# Side-chain swaps in a minibinder against a Verrucomicrobiaceae carrier domain

The target is a carrier domain-containing protein from Verrucomicrobiaceae.

Target sequence: MSSNPNRDPETLRRTLLTLVNEELPRLHGRTPQDWPPVSSDTQLFETGRLDSLSILHLIGAIEDHTGQPVPDWLVSMKYFQSIETITQTFGHEPTHSNA

Starting binder: SRYFSPETHIRIFKRFLEMEGAAEKYKGNKEEAIKKIRSLRERAKEVFPPDVAKELDPEFEKLLKELEN

Folding the sequences together gives this model.
Amino acid sequence: MSSNPNRDPETLRRTLLTLVNEELPRLHGRTPQDWPPVSSDTQLFETGRLDSLSILHLIGAIEDHTGQPVPDWLVSMKYFQSIETITQTFGHEPTHSNA
Amino acid sequence: SRYFSPETHIRIFKRFLEMEGAAEKYKGNKEEAIKKIRSLRERAKEVFPPDVAKELDPEFEKLLKELEN
């Protein structure tokens, strides 16, 4: 019972979905009609939903979730392709064996 | 994030900006890259505290000049 309960991948996924679908559009001056919500599988950079500036918001949310800085070698578009990819990279828990 | 310094955020931003800029240059579309950087600059004023956005603005100007050349 002594693990980090805030390191749940689903909590990170929900946080990132809210950030991408609600907070970032508001900051970009976008409406839901102009900027439809993404799913966890949406390619964020290729669709223009994520860019070099908005990634800082996601990194902040990730670091809040993990309690540690994102390592430099993970600071790349490869690991930020989609919310699912981010969740697998940063929200992953080694509990899948008995889930 | 309040866990880390503004210097860390600037470093991460510069790394992603470099990678995004390089990807756009590789695609061979300078005009598209310039449009993206201008859009990023405008959004920085809405996203970050004014003192942070002000610190980043010279970086945007420098990159825009490099992309035009």

All structures and outcomes here come from calculation, not from laboratory measurement.

## Step 1: Position 17

Problem: What happens when the binder gets L to E at position 17, in helix 1?

Solution: The calculation strongly disfavors it. L17 hydrogen-bonds to the target's S52 through its backbone, while the variant has no reliable predicted pose. Glutamate has the same backbone, so that contact does not explain the result.

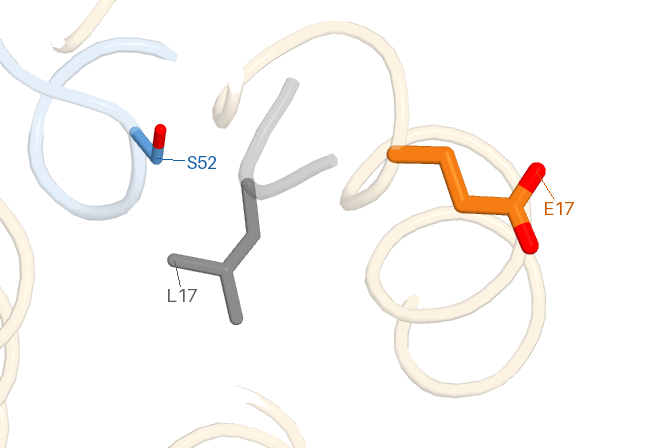
L to E at position 17, overlaid on the earlier pose near S52, with the old side chain gray, the new one orange and target residues blue. Only one of the repeated predictions is pictured each time, with dashes for its possible hydrogen bonds; the text goes by what most predictions agree on, which may be fewer bonds.

## Step 2: Position 3

Problem: How does Y to A at position 3, in the binder's opening loop, fare?

Solution: It is disfavored. Y3 only grazes the target's E63, yet without the ring the model cannot place the binder with confidence. So light a contact offers little explanation.

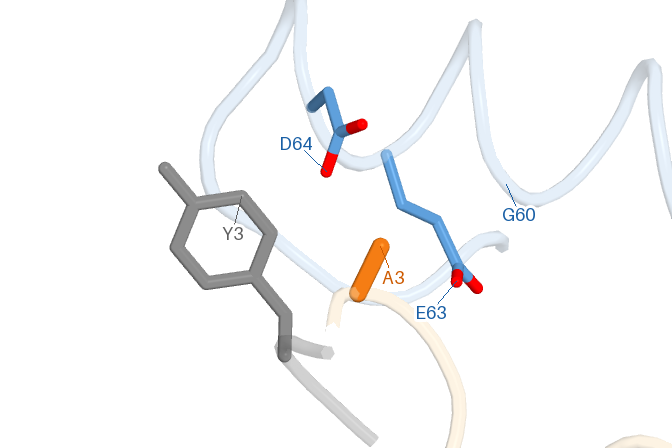
Y to A at position 3, overlaid on the earlier pose near the target's G60, E63 and D64.

## Step 3: Position 48

Problem: What comes of F to W at position 48, in a binder loop?

Solution: This swap is heavily disfavored. F48 rests against the target's L53 and L56, and tryptophan leaves the docking uncertain. Its double ring may be too bulky for this leucine patch.

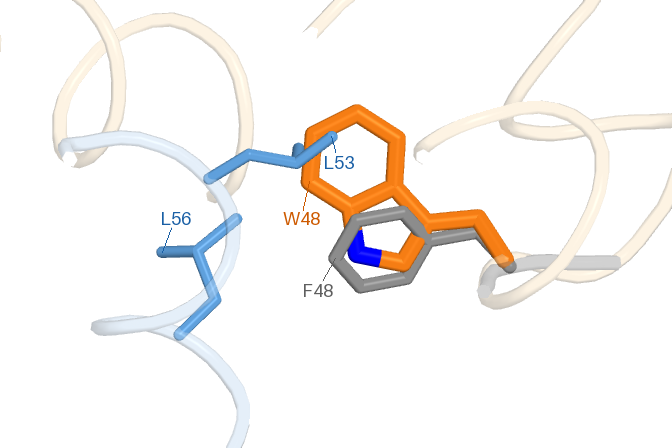
F to W at position 48, overlaid on the earlier pose near the target's L53 and L56.

## Step 4: Position 44

Problem: How is A to L at position 44, in the binder's helix 2, judged?

Solution: The calculation disfavors it. A44 just brushes the target's L53, and the leucine variant finds no dependable pose. There may be little room for a larger side chain.

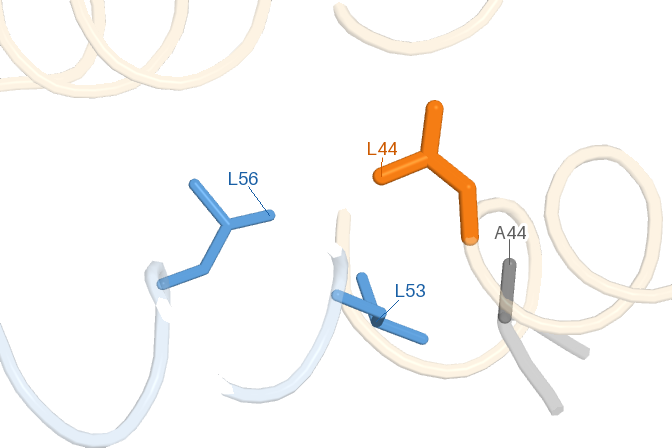
A to L at position 44, with the target's L53 and L56.

## Step 5: Position 20

Problem: What does E to W at position 20, in helix 1, do?

Solution: It is strongly disfavored. E20 lies against the target's D51 and hydrogen-bonds to both the side chain and backbone of S52. Tryptophan yields no convincing pose, probably because it cannot accept those bonds as a carboxylate does.

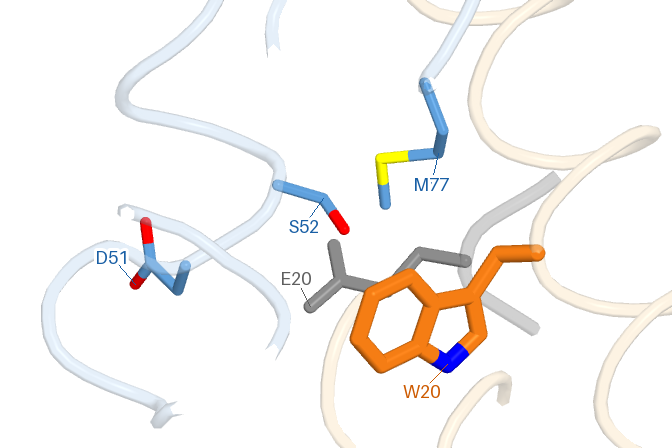
E to W at position 20, with the target's D51, S52 and M77.

## Step 6: Position 13

Problem: Where does F to I at position 13, in helix 1, leave the design?

Solution: The swap is disfavored by a wide margin. F13 covers the target's S52, L53 and L56, whereas the variant's placement is unclear. Isoleucine is hydrophobic too, but likely lacks the ring's reach and flat face.

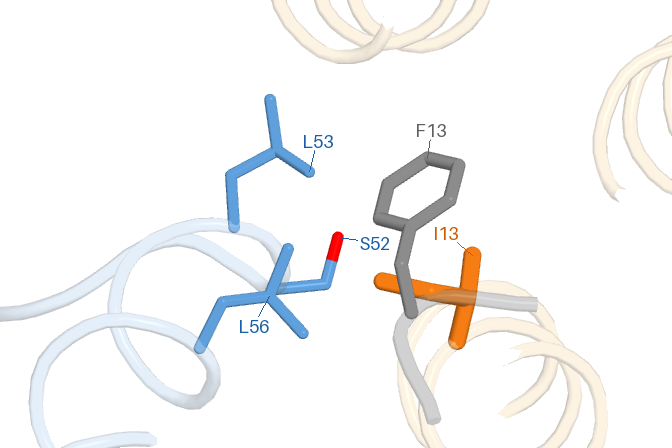
F to I at position 13, with the target's S52, L53 and L56.

## Step 7: Position 19

Problem: What follows from M to L at position 19, in helix 1?

Solution: The calculation sharply disfavors it. M19 leans on the target's S76, and leucine gives no trustworthy pose. A shorter, branched side chain may fit poorly here.

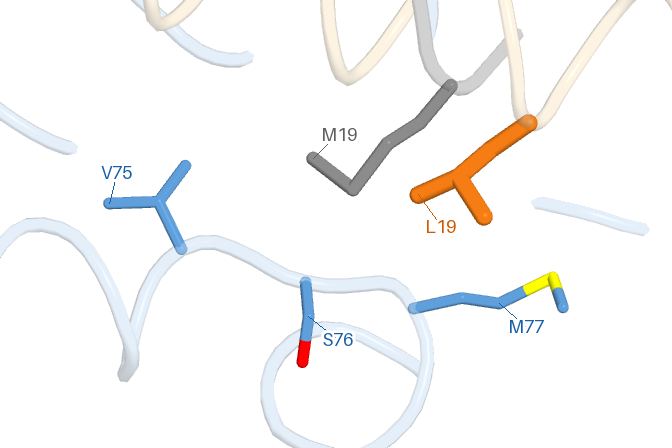
M to L at position 19, with the target's V75, S76 and M77.

## Step 8: Position 48

Problem: And F to L at position 48?

Solution: This is strongly disfavored. With F48 no longer on the target's L53 and L56, no clear binding mode emerges. Both larger and smaller hydrophobic residues fare badly, suggesting that phenylalanine's shape matters.

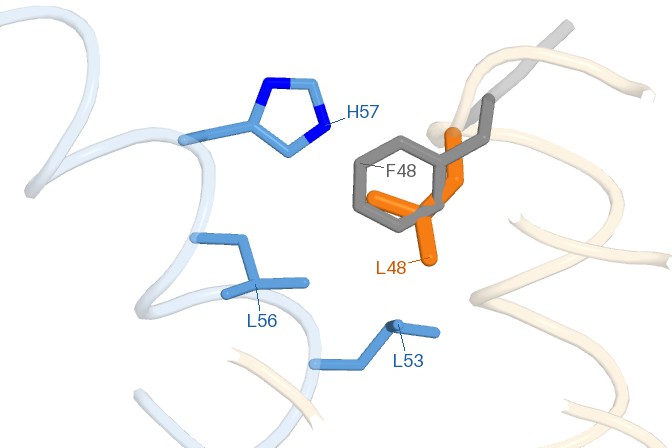
F to L at position 48, overlaid on the earlier pose near the target's L53, L56 and H57.

## Step 9: Position 16

Problem: How does the design respond to F to W at position 16, in helix 1?

Solution: The change is disfavored. F16 nestles among the target's F45, S52, I55, V75, S76 and F80, and its backbone hydrogen-bonds to S52. Tryptophan cannot be docked reliably, perhaps because it overfills this largely hydrophobic pocket.

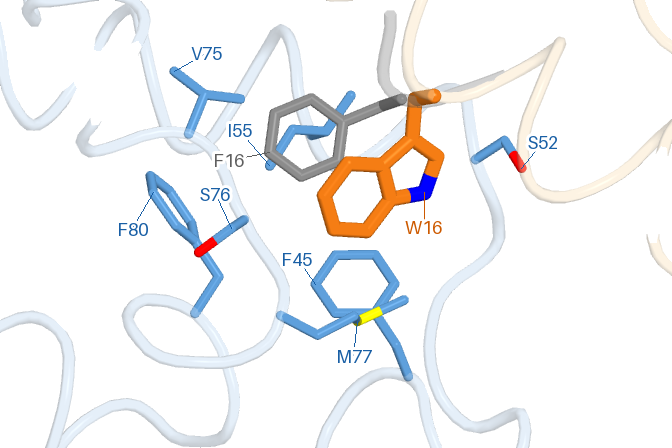
F to W at position 16, with the target's F45, S52, I55, V75, S76 and F80.

## Step 10: Position 12

Problem: What is the effect of I to E at position 12, in helix 1?

Solution: The calculation heavily disfavors it. I12 meets the target's I59 and V75, and glutamate leaves the pose unresolved. Burying a charge against these nonpolar side chains is probably costly.

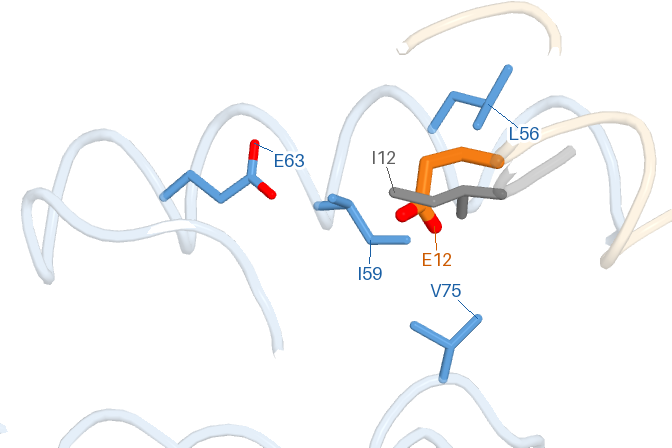
I to E at position 12, overlaid on the earlier pose near the target's L56, I59, E63 and V75.

## Step 11: Position 13

Problem: What about F to Y at position 13?

Solution: Tyrosine is strongly disfavored. It adds only a hydroxyl to the ring that lies on the target's S52, L53 and L56, yet the placement becomes unreliable. Together with isoleucine, this suggests a close fit for a plain, nonpolar ring.

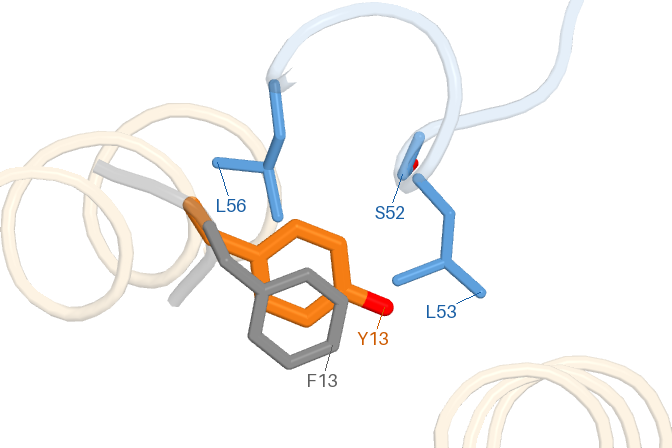
F to Y at position 13, with the target's S52, L53 and L56.

## Step 12: Position 43

Problem: How does R to S at position 43, in helix 2, turn out?

Solution: It is disfavored. R43 hydrogen-bonds to the target's H28, forms a salt bridge with D51 and rests on L53. The serine variant has no settled pose, plausibly because it lacks both the length and the charge.

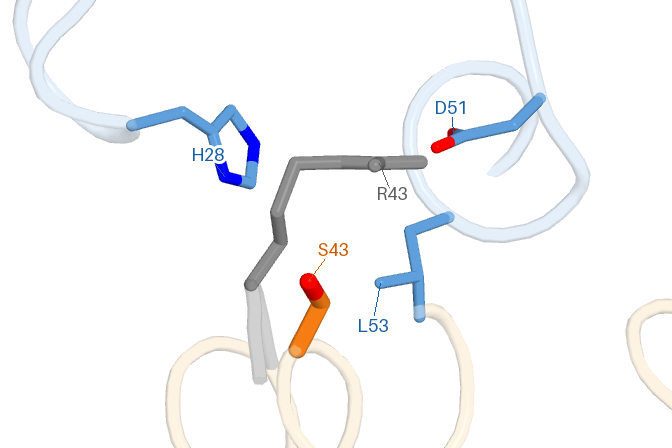
R to S at position 43, with the target's H28, D51 and L53.

## Step 13: Position 19

Problem: What happens with M to E at position 19?

Solution: The calculation strongly favors it, and it becomes the current lead. M19 simply touched the target's S76. E19 lies against both S76 and M77, hydrogen-bonding to S76 and to the backbone of M77. These bonds, which neither methionine nor leucine can match, likely outweigh two lost contacts: binder F4 with target Q68, and binder F48 with target L56.

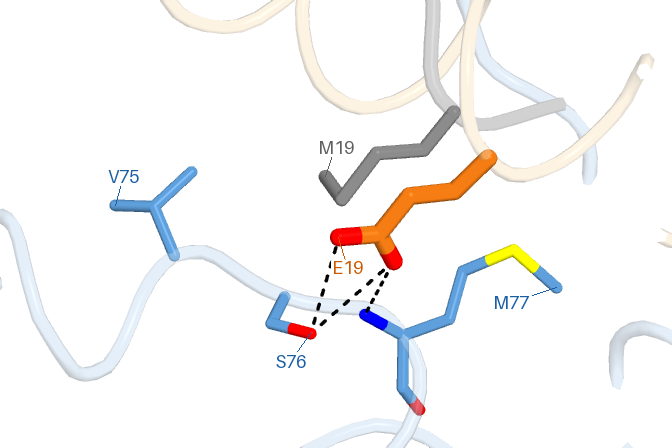
M to E at position 19, with the target's V75, S76 and M77.

## Step 14: Position 4

Problem: How does F to M at position 4, in the opening loop, compare with the current lead?

Solution: It is favored and carried forward. F4 touches the target's I59 and E63, while M4 keeps only I59. The binder's R2 also loses a salt bridge with the target's D64. These losses do not account for the gain, though flexible methionine may settle more easily against I59.

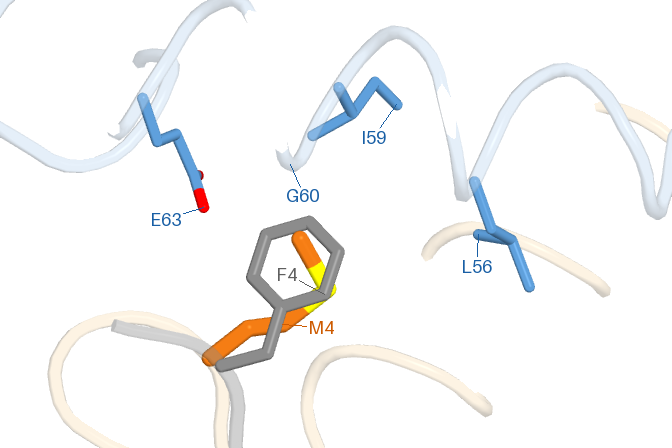
F to M at position 4, with the target's L56, I59, G60 and E63.

## Step 15: Position 16

Problem: What does F to I at position 16 bring?

Solution: The swap is heavily disfavored. Isoleucine keeps the target's I55, V75, S76 and M77, but loses F45, I59, F80 and its hold on S52. The binder's L17 and E20 each lose a hydrogen bond to S52 too, and E20 leaves the target's D51. New contacts from binder F13 and F48 to target L56, and binder L40 to target S52, do not compensate. Isoleucine seems too small where tryptophan seems too large.

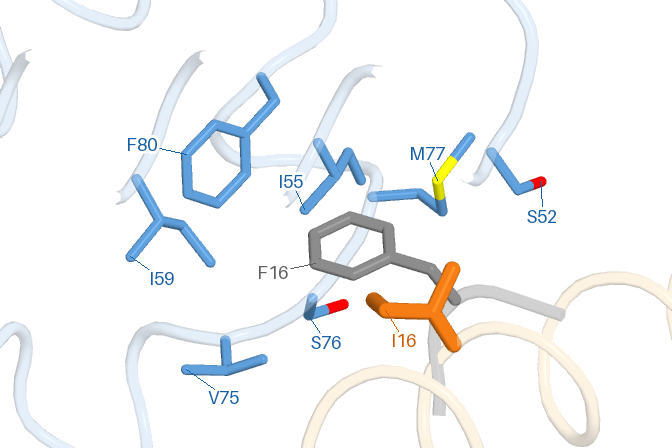
F to I at position 16, with the target's S52, I55, I59, V75, S76, M77 and F80.

## Step 16: Position 19

Problem: How is E to P at position 19 rated?

Solution: Proline is strongly disfavored, with no credible pose. It cannot make E19's hydrogen bonds to the target's S76 and M77, and it may also distort helix 1.

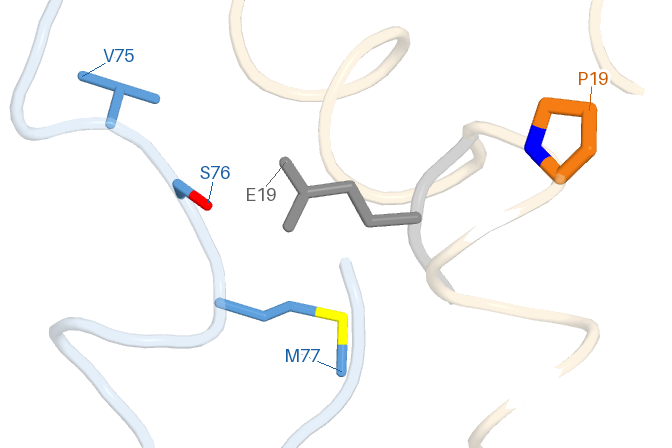
E to P at position 19, overlaid on the earlier pose near the target's V75, S76 and M77.

## Step 17: Position 43

Problem: What results from R to E at position 43?

Solution: The calculation disfavors it. E43 still rests on the target's L53, but the hydrogen bond to H28 is gone, and the salt bridge with D51 gives way to two nearby negative charges. As with serine, losing the positive charge is a likely cause.

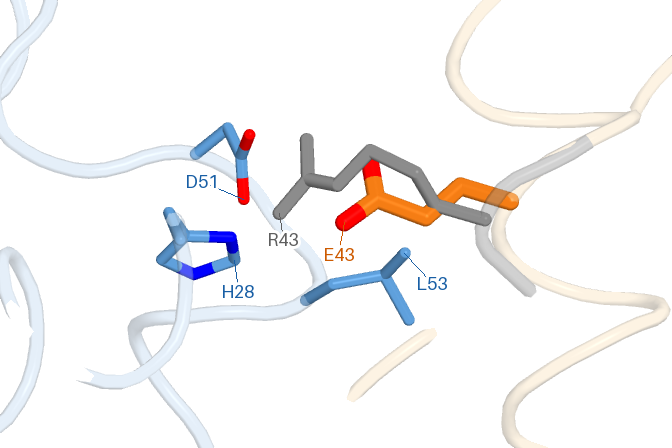
R to E at position 43, with the target's H28, D51 and L53.

## Step 18: Position 9

Problem: How does H to R at position 9, in helix 1, fare?

Solution: Arginine is favored, and this design becomes the current lead. H9 sits against the target's L56, whereas R9 hardly reaches it. The contacts leave the gain unexplained, although arginine generally suits a helix better than histidine.

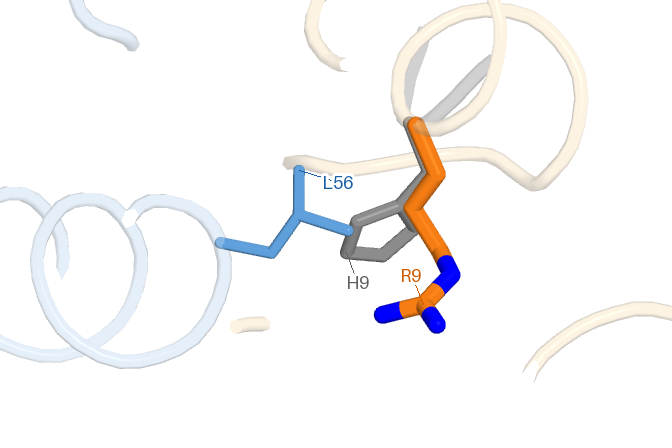
H to R at position 9, with the target's L56.

## Step 19: Position 20

Problem: What comes of E to D at position 20?

Solution: It is disfavored. D20 touches the target's M77, giving up E20's contact with D51 and its hydrogen bonds to S52. The binder's F16 and L17 lose their backbone bonds to S52 as well. Aspartate keeps the charge but is one carbon shorter, so reach appears to matter alongside the carboxylate that tryptophan lacked.

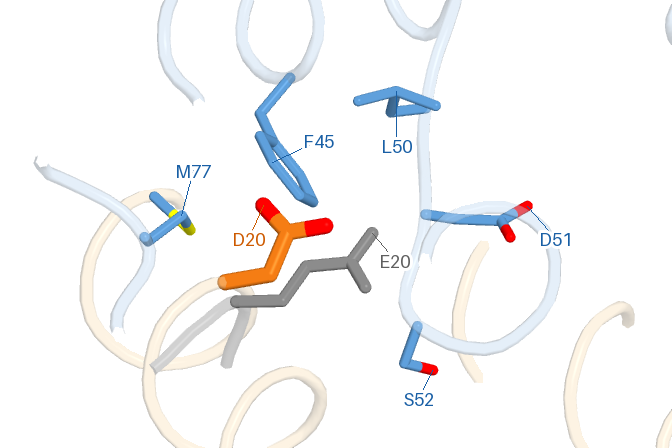
E to D at position 20, with the target's F45, D51, S52 and M77.

## What this target wants from a binder

The best design carries three swaps: M to E at position 19, F to M at position 4 and H to R at position 9. The calculation strongly favors it over the start, and its interface is predicted with confidence.

Final binder: SRYMSPETRIRIFKRFLEEEGAAEKYKGNKEEAIKKIRSLRERAKEVFPPDVAKELDPEFEKLLKELEN

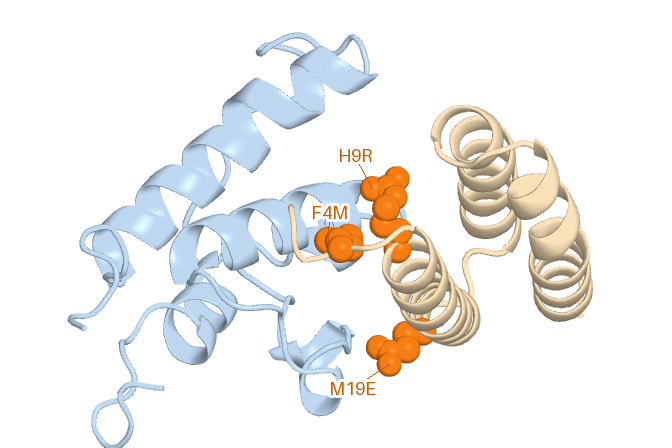
The final complex, with the target pale blue, the binder pale orange and the changed side chains as orange spheres.

The predictions favor a closely fitted hydrophobic center. The binder's F16 fills the pocket lined by the target's F45, I55, I59, V75 and F80. Binder F13 and F48 cover the target's L53, while binder I12 meets its L56, I59 and V75.

Around that center, they favor long, charged side chains: binder E19 for the target's S76 and M77 backbone, binder E20 for its S52, and binder R43 for its D51 and H28. Binder M4 and R9 are also preferred, and Y3 and L17 are best kept, for less clear reasons.

The predictions advise against replacing the three phenylalanines with larger or smaller residues, putting a negative charge at binder positions 12, 17 or 43, enlarging A44, shortening or bulking up E20, and placing leucine or proline at position 19.